# A minibinder against a Sulfurimonas beta-lactamase

The binder covered a largely helical surface of a Sulfurimonas beta-lactamase, with hydrophobic and aromatic side chains at one end and several glutamates at the other. The 65-residue design met it with two helices and a connecting loop. All structures and outcomes here were computed, and no affinity was measured.

Target sequence: MKKLMTILLLLTSILYASSDAAMDAINAGNYKKAFSILDTKAKHGNINATYNLSLMYYNGYGVDQNISKAAQLLEVAAKAGHKKAVQNVGRIYMQAMDFDKAALWLEQNAKEGDIGAYYLLSEIYVEQEKFKKAKQWAKKAIEAGSQEASILWKEYNLQNY

Starting binder: RRRRRRRRRRMRLKFLLRAAKYWLKEADENAGDDDDGVISLYGPQAVQQMKQLAKLLEKLLAEEE

Predicted starting complex, target first:
Amino acid sequence: MKKLMTILLLLTSILYASSDAAMDAINAGNYKKAFSILDTKAKHGNINATYNLSLMYYNGYGVDQNISKAAQLLEVAAKAGHKKAVQNVGRIYMQAMDFDKAALWLEQNAKEGDIGAYYLLSEIYVEQEKFKKAKQWAKKAIEAGSQEASILWKEYNLQNY
Amino acid sequence: RRRRRRRRRRMRLKFLLRAAKYWLKEADENAGDDDDGVISLYGPQAVQQMKQLAKLLEKLLAEEE
């Protein structure tokens, strides 16, 4: 009994210290160590570690840069309710050129009041040649004061759709 | 065919440039919001890489015109 409780206390100490160890490793520039710690925690369902692991892939810290993998990990965290992941996953899917996934998440962001998502949706729908949808989102962005959407509106003559 | 392909390439380059500039705008708006300061979507290396990409895209667009 007492040996098992001592082992559990040591294990909890090690796990508690390792929650800071990834940040310490990043601050020291030891990105491979940070990646290993975050990858292990993410495999055990730690949502904050999943978010931070996505940033390792996004930046190429301790692993070769992979924007698509970063987006996939962000999506896992976003579905679990991680707030920064919800805010950013659509933007990262856009960078990954997955416009269907980008639109899906950006439309949710727009519904929740993210004004930047209005402009980004108009861009995605222009790129997909879905000009009626692009017009609808560009109009919302212009009404919210977007100069970028005003430029897009003129560039593509969106009033004609 | 050559005219349509050139127009589509120019449209794609313009899209990428607008997206890069908008990303940089959001990076400026979120400067200092990551008080953890460890890793960020808008870290100094990411900002520098995006600025370099925007410059390259401007150069490629000038060559298309």

Each trial made substitutions in the parent, the best binder up to that point, and was compared with it.

## Helix 1 and the connecting loop

Trial 1, R12L + R18H, was predicted to bind worse and was dropped. Both binder arginines had formed salt bridges, Arg12 with target Glu127 and Arg18 with target Glu123. Leu12 only grazed its neighbours, while His18 hydrogen-bonded to target Glu123 and Glu155. Losing positive charge beside these acids probably hurt, though neither substitution was isolated.

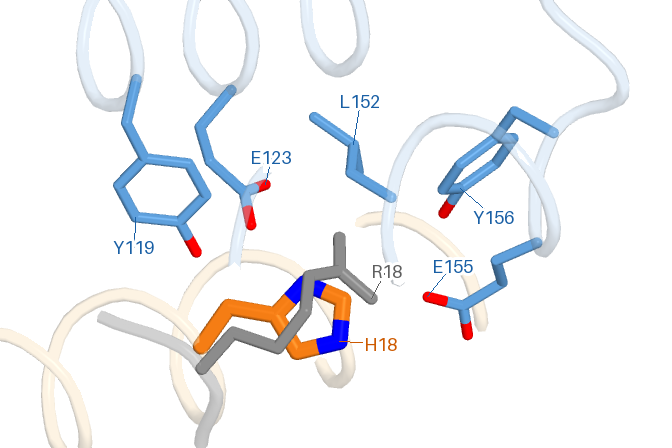
R18H beside target Glu123 and Glu155, with the old side chain gray, the new one orange and target residues blue. Dashes in these pictures mark polar contacts in a single prediction; only those that persist from model to model count as bonds in the text.

In trial 2, L41I came out ahead in the prediction and became the parent. Binder Leu41, in the loop, had rested against target Leu55, Tyr58, Asn88 and Ile92; isoleucine kept only Leu55 and Asn88. However, the backbone of binder Gly37 gained hydrogen bonds to target Asn48 and Asn52, so the beta-branched side chain may have helped by reseating the loop.

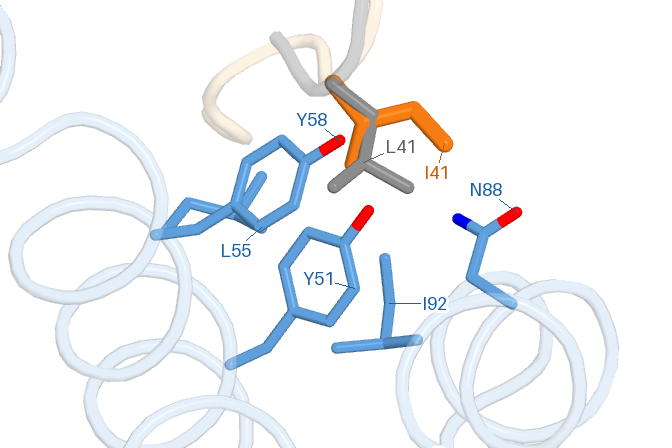
L41I among target Leu55, Tyr58, Asn88 and Ile92.

Trial 3, Y22R + V38A, was predicted to bind far worse and was discarded. Binder Tyr22 had lain against target Tyr119, Leu120 and Glu148, and binder Val38 against target Tyr51. The variant could not be placed reliably on the target. Removing a ring and shrinking a hydrophobic loop residue could each have contributed.

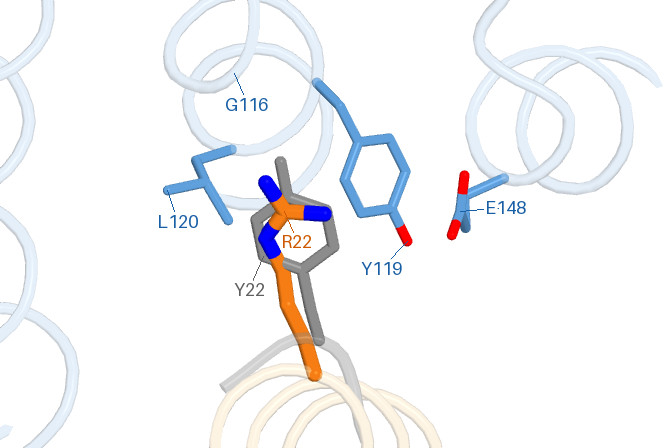
Y22R near target Gly116, Tyr119, Leu120 and Glu148.

Y22F + I39L, in trial 4, was predicted to bind better, and both substitutions were carried forward. Binder Phe22 kept the tyrosine's partners and added target Gly116, suggesting that the site needed no hydroxyl. Binder Leu39 stayed on target Ile26, Asn52, Leu55 and Met56, exchanged Met23 for Tyr61, and lost a backbone hydrogen bond to Asn52. Either hydrophobic adjustment might have improved the fit.

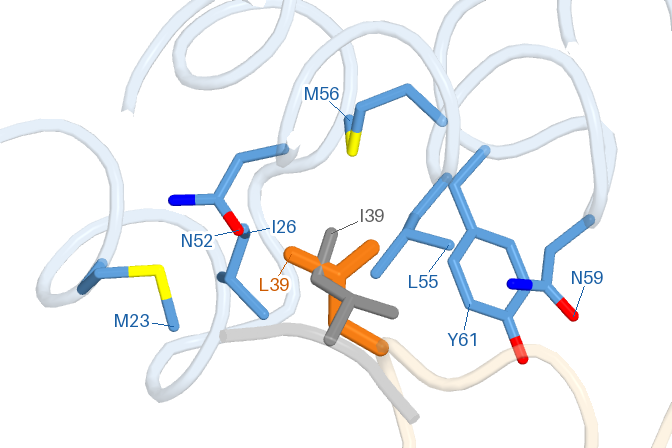
I39L among target Met23, Ile26, Leu55, Met56 and Tyr61.

## The edges of the helices and the acidic loop

Trial 5, K21R + Q45A, left the prediction about level, so the parent stayed. Binder position 21 had no lasting target contact with either residue. In helix 2, Gln45 had only brushed target Asn59 and Tyr61, so shortening it apparently cost little.

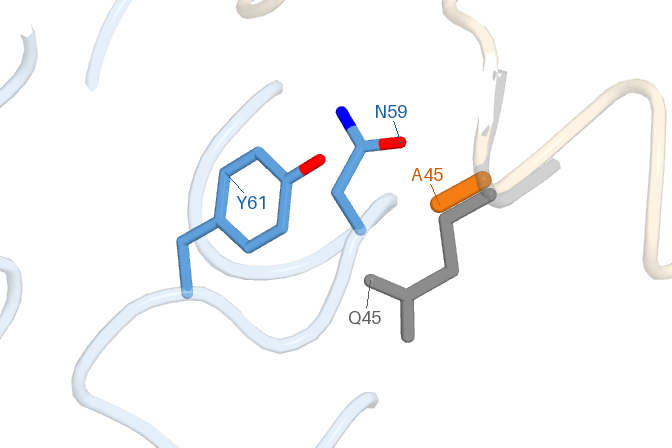
Q45A beside target Asn59 and Tyr61.

With D35K + D36N in trial 6, predicted binding hardly moved, and neither was kept. Binder Asp35 lost its salt bridge to target Lys84, and position 36 remained unengaged. That bridge seemed dispensable, even when the charge was reversed.

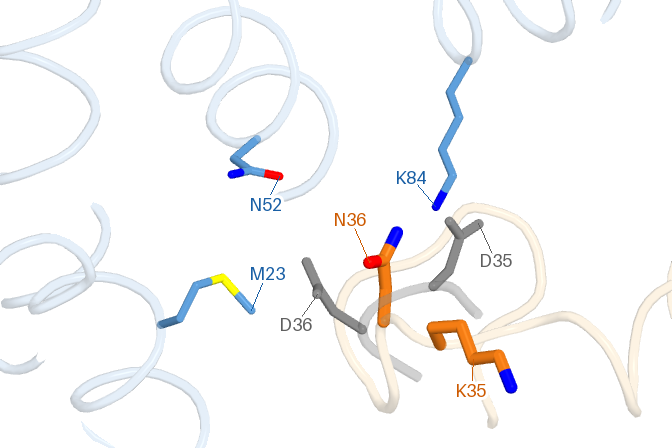
D35K + D36N with target Met23, Asn52 and Lys84.

Trial 7, R12K + Q45V, tied with the parent in the prediction and was set aside. Binder Lys12 preserved the salt bridge to target Glu127, consistent with either positive side chain serving there. Binder Val45 settled against target Tyr61 without evident benefit.

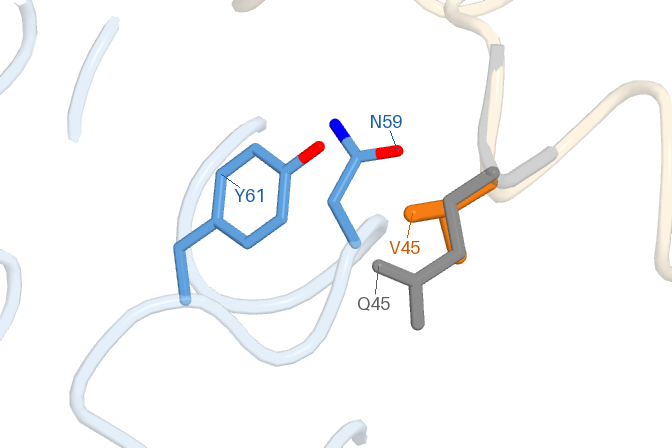
Q45V next to target Asn59 and Tyr61.

## The target-facing side of helix 1

W23L, in trial 8, came out behind in the prediction and was dropped. Binder Trp23 had only skimmed target Tyr58 and Gln95, whereas leucine packed against Arg91 and Gln95. Binder Met11 also lost touch with target Glu155. These contacts did not clearly explain the result; the large ring may have supported the binder's own shape.

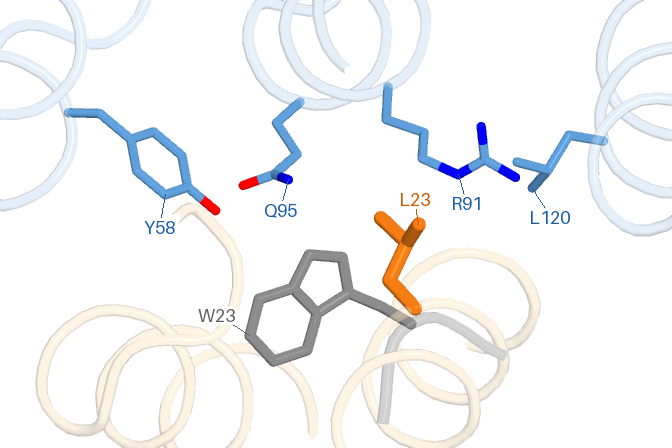
W23L near target Tyr58, Arg91, Gln95 and Leu120.

Trial 9, M11H + D34E, was predicted to bind about as well as the parent, which remained. Binder Met11 had leaned on target Glu155 and Tyr156, while histidine just reached Tyr156. Neither acid at binder position 34 held a steady contact. The methionine's packing therefore looked nonessential.

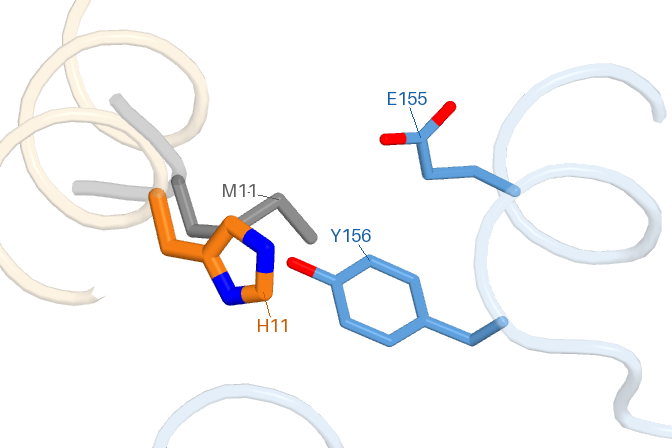
M11H beside target Glu155 and Tyr156.

## Where the loop meets helix 2

In trial 10, S40A + A46M fell far behind in the prediction and was discarded. Binder position 40 lost its backbone hydrogen bond to target Asn59, while binder Met46 reached target Tyr58, which alanine had scarcely touched. Alanine has the same backbone groups as serine, so the lost bond suggested a shifted loop. Either substitution could have caused that, and the contacts left the size of the drop unexplained.

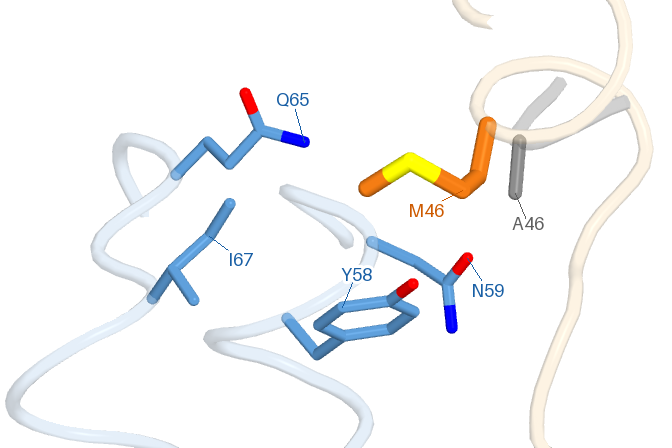
A46M near target Tyr58, Asn59, Gln65 and Ile67.

Trial 11 tested A46I alone, which made little difference to predicted binding and was not adopted. Binder Ile46 packed against target Tyr58 and Asn59. Added bulk was thus not necessarily harmful here, although a longer methionine might have behaved differently.

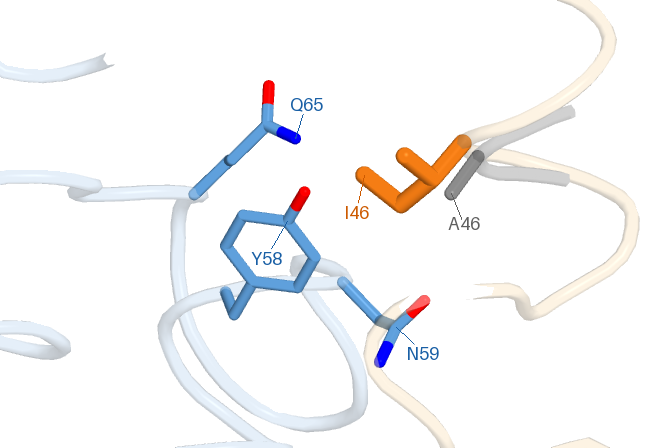
A46I beside target Tyr58, Asn59 and Gln65.

## The glutamates and the hydrophobic patches

R12Q + K25L, trial 12, was predicted to bind worse, and the parent was retained. Binder Gln12 lost the salt bridge to target Glu127, and binder Leu25 lost the one to target Glu148. As in trial 1, neutralizing side chains that faced glutamates seemed costly, but the loss could not be assigned to one position.

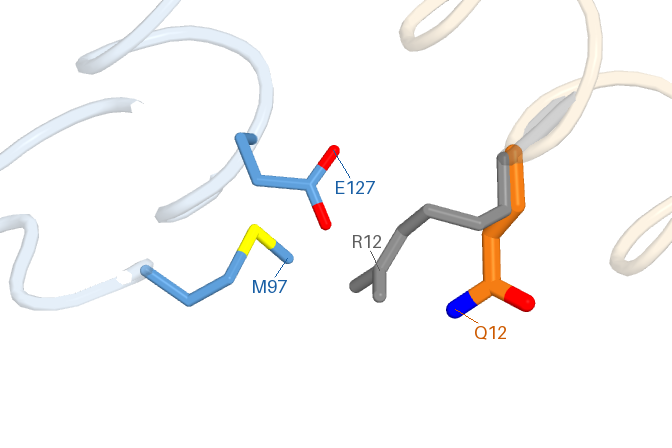
R12Q near target Met97 and Glu127.

Trial 13, L39F, came out roughly even in the prediction and was not kept. Binder Phe39 occupied much the same hydrophobic patch, gaining target Leu38 and giving up Tyr61. The site appeared to accept a ring without rewarding it.

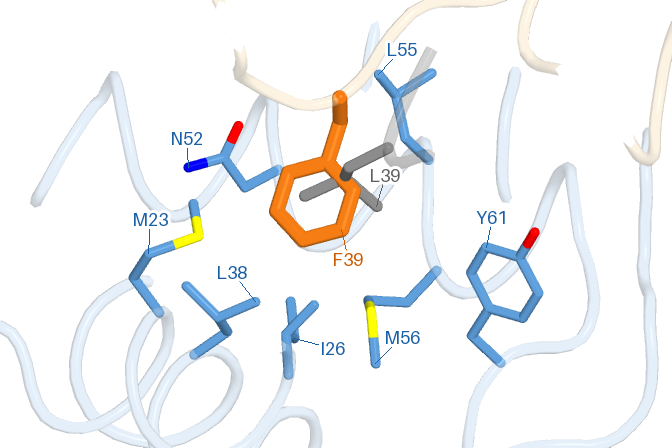
L39F among target Ile26, Leu38, Leu55, Met56 and Tyr61.

In trial 14, A19V + M50K was predicted to bind better and became the parent. Binder Ala19 had hardly reached target Met94; valine packed against both Met94 and Glu123. In helix 2, binder Lys50 hydrogen-bonded to target Gln95, where methionine had found no steady partner. Binder Asp36 also engaged target Tyr51 and Leu55, while binder Ser40 lost its backbone bond to target Asn59. Fuller packing, the new polar contact and the rearranged loop could all have helped.

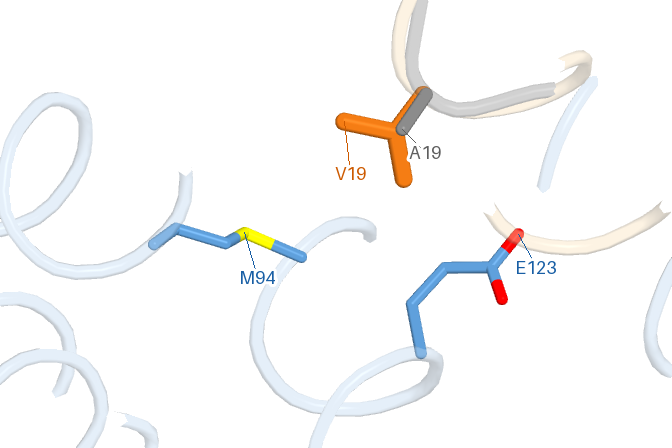
A19V against target Met94 and Glu123.

## Helix 2 and the polar contacts

K59R, in trial 15, left predicted binding essentially unchanged and was passed over. Neither side chain at this binder position made lasting contact with the target, which plausibly explained the indifference.

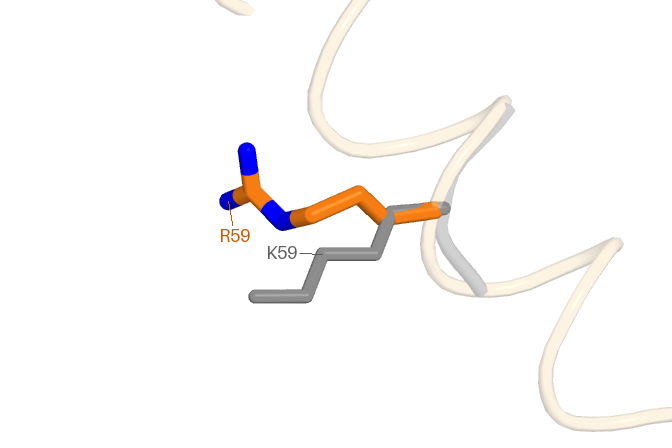
K59R, with no target residue close enough to be drawn.

Trial 16, A46I + Q48R, drew level in the prediction, so the parent stood. Binder Ile46 again packed against target Tyr58 and Asn59, while position 48 stayed clear of the target. Binder Ser40 regained its backbone bond as Asp36 lost target Tyr51 and Leu55, suggesting alternative loop arrangements of similar merit.

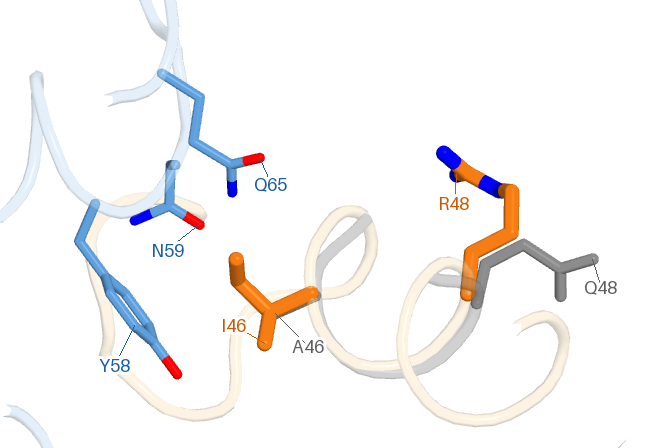
A46I + Q48R with target Tyr58, Asn59 and Gln65.

For D36E + K50R, trial 17, the prediction was again about the same, and neither was carried forward. Binder Glu36 retained the hydrogen bond to target Tyr51, the packing on Leu55 and the salt bridge to Lys84. Binder Arg50 still hydrogen-bonded to target Gln95. Both sites seemed to tolerate a longer side chain of the same charge.

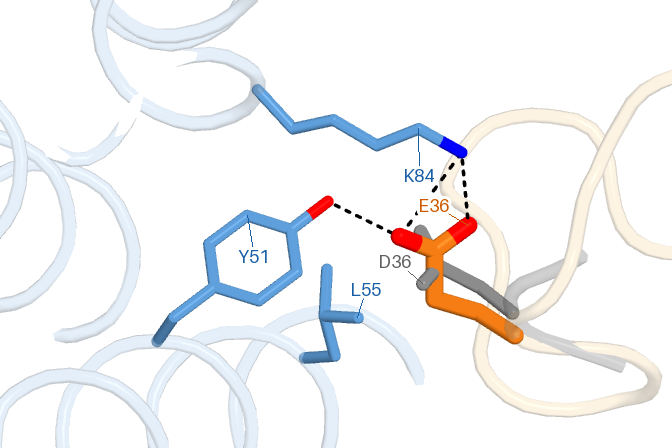
D36E beside target Tyr51, Leu55 and Lys84.

Trial 18, R18V, was predicted to bind far worse and was discarded. Binder Arg18 had formed a salt bridge with target Glu123, and the valine variant yielded no dependable placement. This lone substitution showed the position's importance in the model. Together with the histidine of trial 1, it suggested a need for a long, positive side chain.

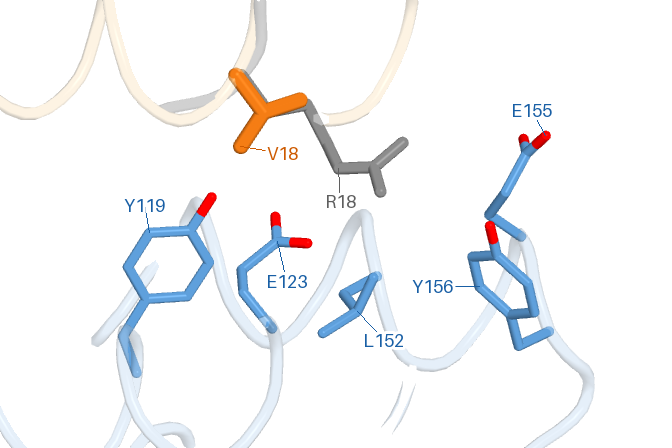
R18V laid onto the parent's pose, with target Tyr119, Glu123, Leu152, Glu155 and Tyr156.

## The whole interface

The best design came from trial 14 and carried A19V + Y22F + I39L + L41I + M50K. It was predicted to bind far better than the starting binder, with a confidently modelled interface.

Final binder: RRRRRRRRRRMRLKFLLRVAKFWLKEADENAGDDDDGVLSIYGPQAVQQKKQLAKLLEKLLAEEE

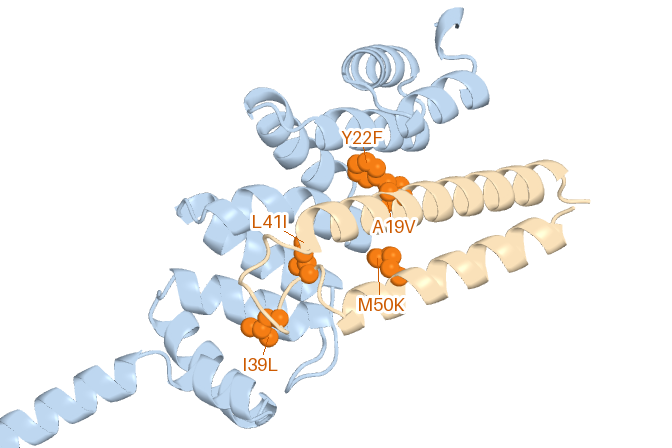
The final complex, with the target pale blue, the binder pale orange and side chains that differ from the start as orange spheres.

## What this target wants

The predictions favored positive side chains along helix 1 facing the target's glutamates. The clearest case was binder Arg18 at Glu123, with support from paired substitutions for arginine or lysine at position 12, facing Glu127, and Lys25, facing Glu148.

They also favored hydrophobic packing: binder Phe22 against target Tyr119 and Leu120, Val19 against Met94, leucine or phenylalanine at 39 against Ile26, Leu55 and Met56, and Ile41 near Asn88. Of these, only Ile41 was shown to improve the prediction alone. Binder Phe15 packed on target Met94 and Phe99 but was never varied. Lysine or arginine at binder position 50 suited target Gln95, while the substitutions tried at 11, 21, 34–36, 45, 48 and 59 mattered little.

The predictions argued against neutralizing the glutamate-facing side chains, replacing binder Trp23 with leucine, and the pairs Y22R + V38A and S40A + A46M. Extra packing, as with binder Val45 or Ile46, did not by itself improve predicted binding.